Biochemist: The target is a fumarylacetoacetase-like C-terminal domain-containing protein from the TACK group.

Target sequence: MVKILLFSPSPNEGKRVGVYENNKVIDLVKAYELLYDAKPPNWFYDTKDLIEGGDGAMLMIKTILDNLRGNEDKVSYDPEKIFYYPPITNPEKIFLLAVNYKAHGKETNNEPPKEPYIFTKFSNALIGHNQPILYPKASNKVDYEVELAVIIGKKGKYIRKERVSDYVFGYTVFNDISYRDKQFPSEMPYGMRWVHGKGMDTGAPMGPWIVTKDEIPNPYELRLTLRVNGEVRQDAYAEDMIFKIDEIIEYLSNGITLKPGDVISTGTPPGVGLASGKFLKAGDVIEAEISKIGVLRNYLVKEE

Starting minibinder: GEEEELTDEEDDELERELIELMKQMLEEYEKLRKKAESSGGDEAEFLRRAAREFPQVMYDLWDEFVEWRRRR

Folding the sequences together gives this model.
Amino acid sequence: MVKILLFSPSPNEGKRVGVYENNKVIDLVKAYELLYDAKPPNWFYDTKDLIEGGDGAMLMIKTILDNLRGNEDKVSYDPEKIFYYPPITNPEKIFLLAVNYKAHGKETNNEPPKEPYIFTKFSNALIGHNQPILYPKASNKVDYEVELAVIIGKKGKYIRKERVSDYVFGYTVFNDISYRDKQFPSEMPYGMRWVHGKGMDTGAPMGPWIVTKDEIPNPYELRLTLRVNGEVRQDAYAEDMIFKIDEIIEYLSNGITLKPGDVISTGTPPGVGLASGKFLKAGDVIEAEISKIGVLRNYLVKEE
Amino acid sequence: GEEEELTDEEDDELERELIELMKQMLEEYEKLRKKAESSGGDEAEFLRRAAREFPQVMYDLWDEFVEWRRRR
Repeated sequence: MVKILLFSPSPNEGKRVGVYENNKVIDLVKAYELLYDAKPPNWFYDTKDLIEGGDGAMLMIKTILDNLRGNEDKVSYDPEKIFYYPPITNPEKIFLLAVNYKAHGKETNNEPPKEPYIFTKFSNALIGHNQPILYPKASNKVDYEVELAVIIGKKGKYIRKERVSDYVFGYTVFNDISYRDKQFPSEMPYGMRWVHGKGMDTGAPMGPWIVTKDEIPNPYELRLTLRVNGEVRQDAYAEDMIFKIDEIIEYLSNGITLKPGDVISTGTPPGVGLASGKFLKAGDVIEAEISKIGVLRNYLVKEE
Repeated sequence: GEEEELTDEEDDELERELIELMKQMLEEYEKLRKKAESSGGDEAEFLRRAAREFPQVMYDLWDEFVEWRRRR
């Protein structure tokens, strides 16, 4: 199992690629230096470059891990004592699906869409595991949405459904933070306010790491759970998606070139605060969990 | 179009061939490493130095392939 993350030992040290294994974070830069007495290539410092390096980069990572046997502690950190970046800090594109779970559509009074309904976030919103979500001055109705995110591994356009698996690198947890009072204007003749409804700073927690696709042969078995201060708010299975990953990628790649590191977040199950009236507050702790991937934890801090 | 599809297929085949070469080099690296562990003196030092150099050759080869692919 390969769980790939972007981290630093502290916020002031440079980011580098690591591997989570056996409750340790292995620093691939230090591992390379220990084994080969040389500086590693640049993709040891950037997950998008690593993903672009394809099967060759993955082969080298597996070789490093094998050759570390017995020496892992020399190049490892406690996963609770490091700084987490989003697993990809610089995706060219972040696509998100609206209304991709039947029960979520029902709870928000939406009919199932006839085709994937897509919006975007920008990289300003990305934060990693254990990082603060700003409770913004601009919104009073901040909401959560646990989502399974697909990471693109290979450049492609006009990708047929039966070929989609060739283009997936892996999976991670995404929390589609939403600002409902901005998203749904009462007097907006041109529809939803997408940019402020979805795209405020820190509104896209993602992580803690990417699990490579070979470790999750069937993503539809995955269980999505979200807790706020320990209380379960969302609990569903990825099999409940209206549009499956292969359908989504075929749809998106019709006229849009998908590239290594692109993020596709596949929608949220029922239980959002919009439906219950229970919105997030400053001080809340959120745990977004997907089985076989991990727990993405964040906390809300009032923007001053 | 069709020329792009042929180019993509050529990229995939070249990648598979390069991965297979890298696997063969890793097999030789492992033989050298194990032989160094069971050897002593000058032979062990020579073998350890050789084993250290194989990964760098793999990196250079793969990096050139990735750069070539980026220009496409």

Structural biologist: Every structure and binding outcome we discuss comes from computation, not from experiment.

Biochemist: What happens to the binder with threonine in place of Tyr29 and arginine in place of Trp62?

Structural biologist: The pair is predicted to be deleterious, so the starting design remains the running best. Tyr29, on helix 1, hydrogen-bonds to target Asn67. Trp62, on helix 2, lies against target Gly53 and Gly56 and hydrogen-bonds to the Gly53 backbone. The variant cannot be placed reliably on the target, and neither mutation can be blamed alone.

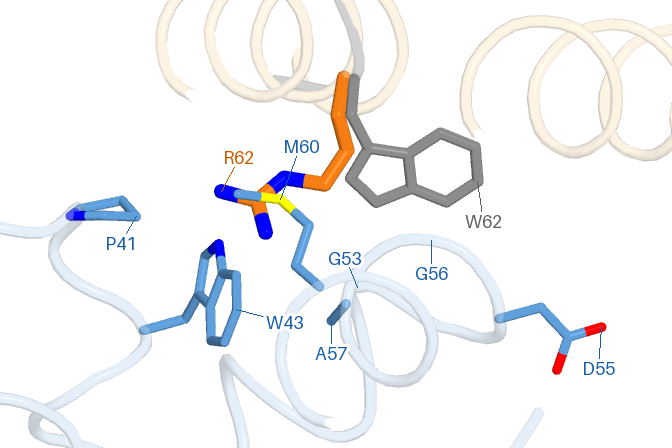
Arginine in place of Trp62, overlaid on the earlier pose near target Gly53 and Gly56, with the old side chain gray, the new one orange and target residues blue. These views use one predicted model apiece and draw its polar contacts as dashes; some don't hold up in repeat predictions, and the text doesn't count them.

Biochemist: And tryptophan in place of Tyr59?

Structural biologist: That is predicted to be neutral and is not kept. On helix 2, the tyrosine touches target Met60. The larger ring also reaches target Tyr32 and Tyr36, but the added contact brings no computed advantage.

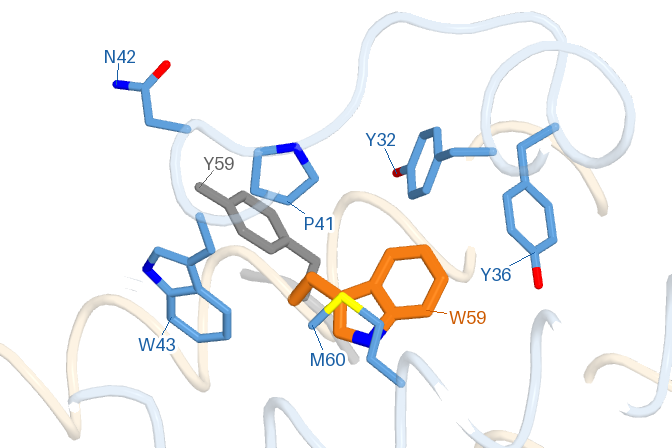
Tryptophan in place of Tyr59, with target Tyr32, Tyr36 and Met60.

Biochemist: What about valine in place of Trp62?

Structural biologist: It is expected to enhance affinity greatly, and this variant becomes the running best. Valine gives up tryptophan's glycine contacts and settles against target Trp43 and Ala57. Binder Met58 now meets target Met60, while binder Tyr59 gains target Phe44 and a backbone hydrogen bond to Trp43. I infer that a small nonpolar side chain lets helix 2 sit more snugly.

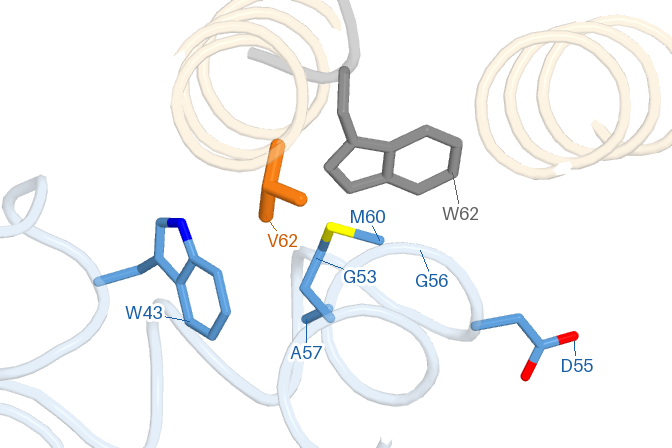
Valine in place of Trp62, with target Trp43, Gly53, Gly56 and Ala57.

Biochemist: How does histidine in place of Tyr59 fare?

Structural biologist: It badly underperforms the running best in silico and is dropped. Tyr59 by now nestles among target Tyr32, Tyr36, Pro41, Phe44, Met60 and Ile64, hydrogen-bonding to Tyr36. Histidine yields no trustworthy model of the complex; it is probably too small and polar for this pocket.

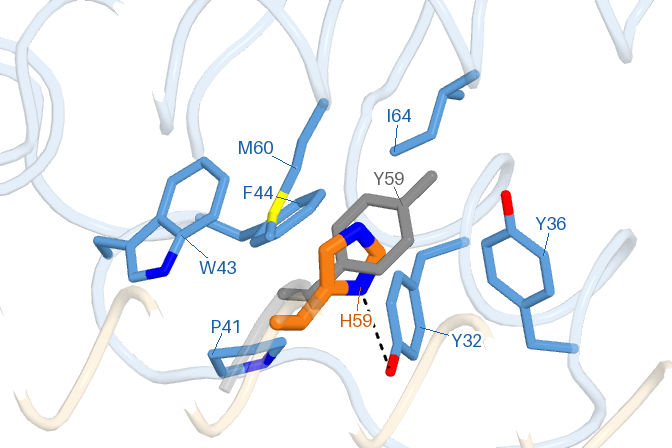
Histidine in place of Tyr59, with target Tyr32, Tyr36, Phe44 and Met60.

Biochemist: Suppose we have valine in place of Ile19.

Structural biologist: That is predicted to be beneficial and is carried forward. Either side chain on helix 1 rests against target Asp55, while farther off, binder Asp63 gains a hydrogen bond to the backbone of target Trp43. The shorter branch may fit better, though the local contacts don't show why.

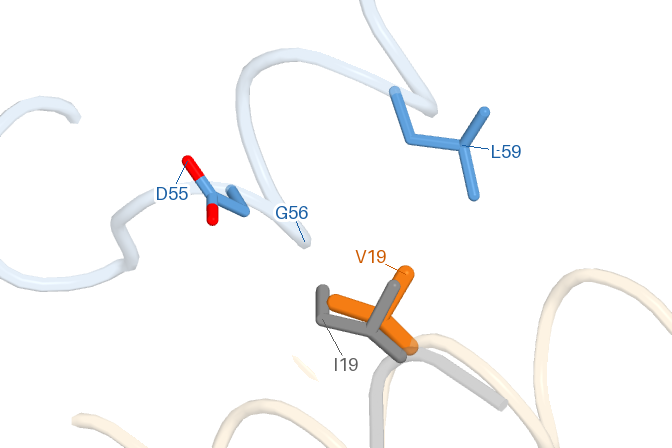
Valine in place of Ile19, with target Asp55, Gly56 and Leu59.

Biochemist: What of aspartate in place of Glu4, together with alanine in place of Asp63?

Structural biologist: This variant outperforms the running best in silico, so both mutations stay. Position 4, on helix 1, goes from no lasting contact to grazing target Lys157. On helix 2, Ala63 only brushes target Pro41 and Trp43, giving up aspartate's hydrogen bonds to the Asn42 and Trp43 backbone. Binder Met22, Val62 and Val66 gain contact with target Leu59, Gly56 and Asp49, respectively, although binder Arg70 loses its packing against target Glu52. Those hydrogen bonds seem dispensable, but neither mutation can take the credit alone.

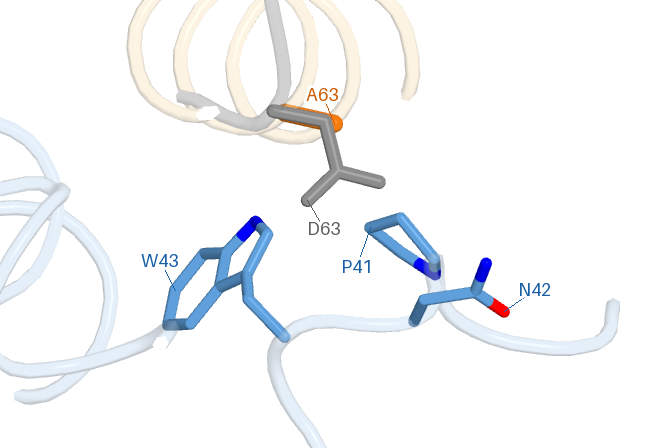
Alanine in place of Asp63, with target Pro41, Asn42 and Trp43.

Biochemist: And glutamate in place of Ala50, with asparagine in place of Val66?

Structural biologist: Together they are expected to reduce affinity sharply, and neither is kept. Both are on helix 2, where position 50 has no stable target contact either way. Val66 leans on target Asp49 and Glu52, whereas asparagine merely skims Glu52 and Gly53. Binder Gln56 and Phe65 also lose their packing against target Tyr36 and Gly53. Lost nonpolar contact at 66 is a plausible cause, but it isn't isolated.

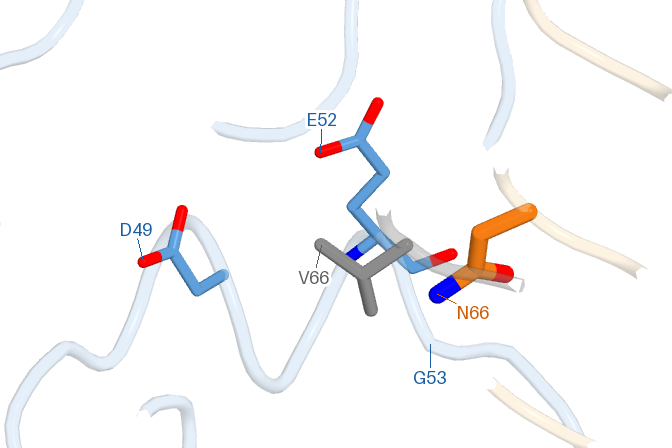
Asparagine in place of Val66, with target Asp49, Glu52 and Gly53.

Biochemist: What does lysine in place of Leu26 do?

Structural biologist: It is predicted to be strongly deleterious, so leucine stays. From helix 1, Leu26 covers target Leu59 and Thr63. Lysine keeps only Thr63, and binder Met22 loses Leu59 too. A charged side chain probably suits this largely nonpolar patch poorly.

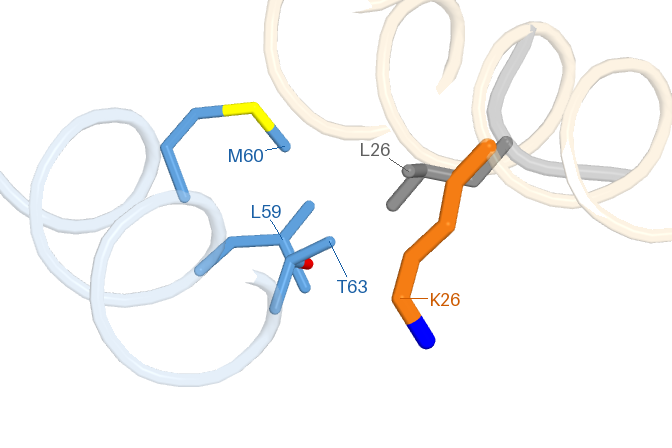
Lysine in place of Leu26, with target Leu59, Met60 and Thr63.

Biochemist: How about tyrosine in place of Phe65 plus asparagine in place of Val66?

Structural biologist: The variant underperforms by a wide margin in silico and is set aside. In the running best, these helix 2 neighbours cover target Gly53, Asp49 and Glu52. No dependable binding geometry emerges for the variant, and this pair alone can't separate the two effects.

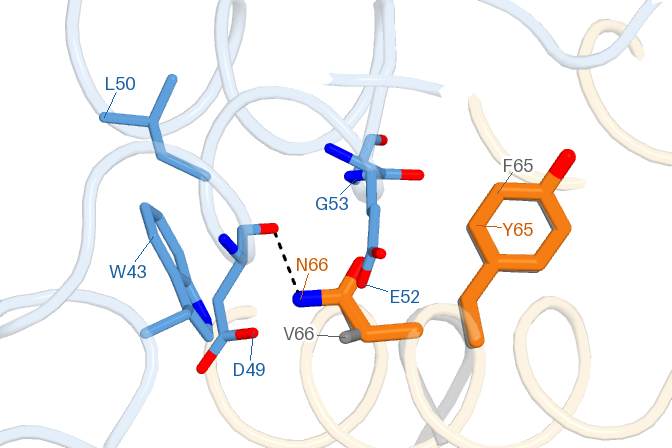
Tyrosine in place of Phe65 and asparagine in place of Val66, with target Asp49, Glu52 and Gly53.

Biochemist: And valine in place of Lys23?

Structural biologist: That is expected to reduce affinity substantially, so lysine is retained. Either residue on helix 1 only grazes target Leu59. Elsewhere, binder Val66 and Arg72 lose target Asp49 and Lys155, while binder Tyr59 gains a hydrogen bond to the backbone of target Met60. The local contacts don't explain so large an effect.

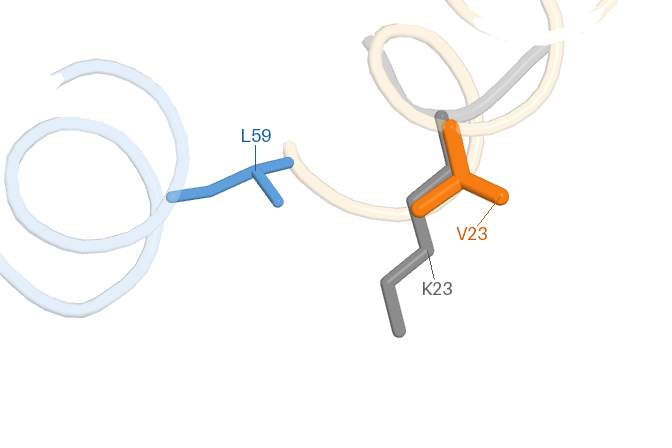
Valine in place of Lys23, with target Leu59.

Biochemist: What about tyrosine in place of Phe65 by itself?

Structural biologist: Even alone it is predicted to be highly deleterious, and it is discarded. Phe65 lies over target Gly53, whereas the tyrosine variant's position on the target is uncertain. Glycine lets a ring approach the backbone closely, perhaps leaving no room or partner for an added hydroxyl.

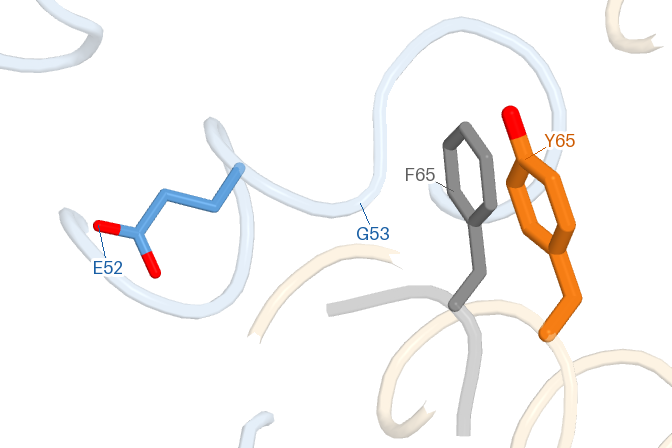
Tyrosine in place of Phe65, with target Glu52 and Gly53.

Biochemist: How does aspartate in place of Glu27 compare?

Structural biologist: It is predicted to be neutral, leaving the running best unchanged. Neither acid at this helix 1 position engages the target consistently, which may be why length matters little.

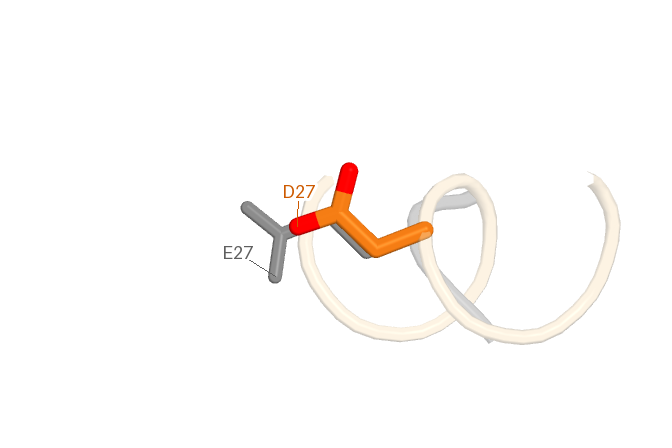
Aspartate in place of Glu27, with no target residue near enough to draw.

Biochemist: And glutamate in place of Asp8?

Structural biologist: Affinity is expected to stay about the same, so aspartate remains. On helix 1, Asp8 lightly touches target Lys155, Gly156 and Tyr167. The longer glutamate hydrogen-bonds to Tyr167, but competition from water may cancel the benefit.

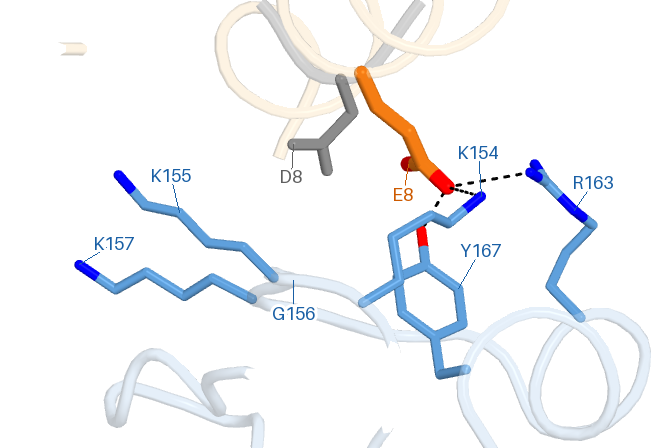
Glutamate in place of Asp8, with target Lys155, Gly156 and Tyr167.

Biochemist: What does histidine in place of Tyr59 do in the present running best?

Structural biologist: Again it underperforms severely in silico and is rejected. Of tyrosine's pocket on the target, histidine holds only Pro41 and Trp43, and the Tyr36 hydrogen bond disappears. Binder Val62 and Phe65 also lose target Ala57 and Gly53. A new salt bridge from binder Asp12 to target Arg163 apparently cannot compensate.

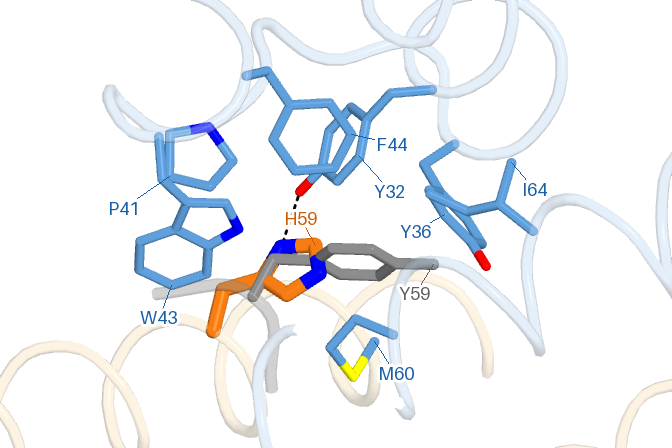
Histidine in place of Tyr59, with target Tyr36, Pro41, Trp43 and Phe44.

Biochemist: And alanine in place of Val19?

Structural biologist: It is expected to reduce affinity greatly, so valine stays. Valine sits firmly against target Asp55, while alanine scarcely reaches Asp55 and Leu59. Binder Glu15 and Met22 lose their packing against those same residues. With isoleucine also trailing valine, this position appears to favor an intermediate size.

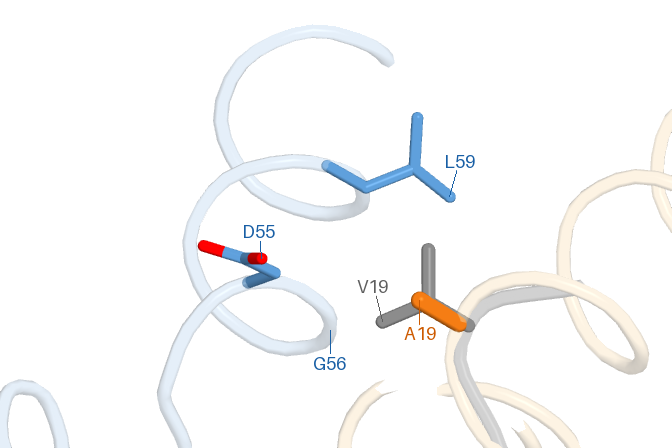
Alanine in place of Val19, with target Asp55, Gly56 and Leu59.

Biochemist: Which design is best overall?

Structural biologist: The one with aspartate in place of Glu4, valine in place of Ile19, valine in place of Trp62 and alanine in place of Asp63. It far outperforms the start in silico, and its interface is confidently predicted.

Final sequence: GEEDELTDEEDDELERELVELMKQMLEEYEKLRKKAESSGGDEAEFLRRAAREFPQVMYDLVAEFVEWRRRR

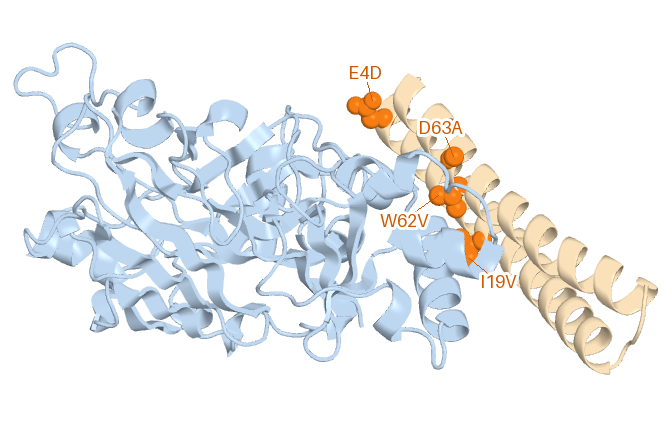
The whole final complex, with the target pale blue, the binder pale orange and side chains that differ from the start as orange spheres.

Biochemist: So what does this target want from a binder?

Structural biologist: The predictions favor a closely fitted, largely nonpolar core. On binder helix 2, that means tyrosine at 59, filling the pocket around target Tyr36, Phe44 and Met60; tryptophan is comparable in the starting design. It also means compact valine at 62 against target Trp43, Gly56 and Ala57, phenylalanine at 65 over target Gly53, and probably valine at 66. On helix 1, they favor valine at 19 against target Asp55, with Met22 and Leu26 covering the patch around target Leu59. Modelled salt bridges flank this core, from binder Asp12 to target Lys154 and from binder Arg70 to target Asp49 and Glu52, though no variant probes them directly.

The predictions argue against histidine at 59, bulky tryptophan at 62, a hydroxyl on the ring at 65, alanine at 19, lysine at 26 and valine at 23. Asparagine at 66 is suspect, but appears only alongside other mutations. Overall, they reward a snug fit in the core more than an extra hydrogen bond at its edge.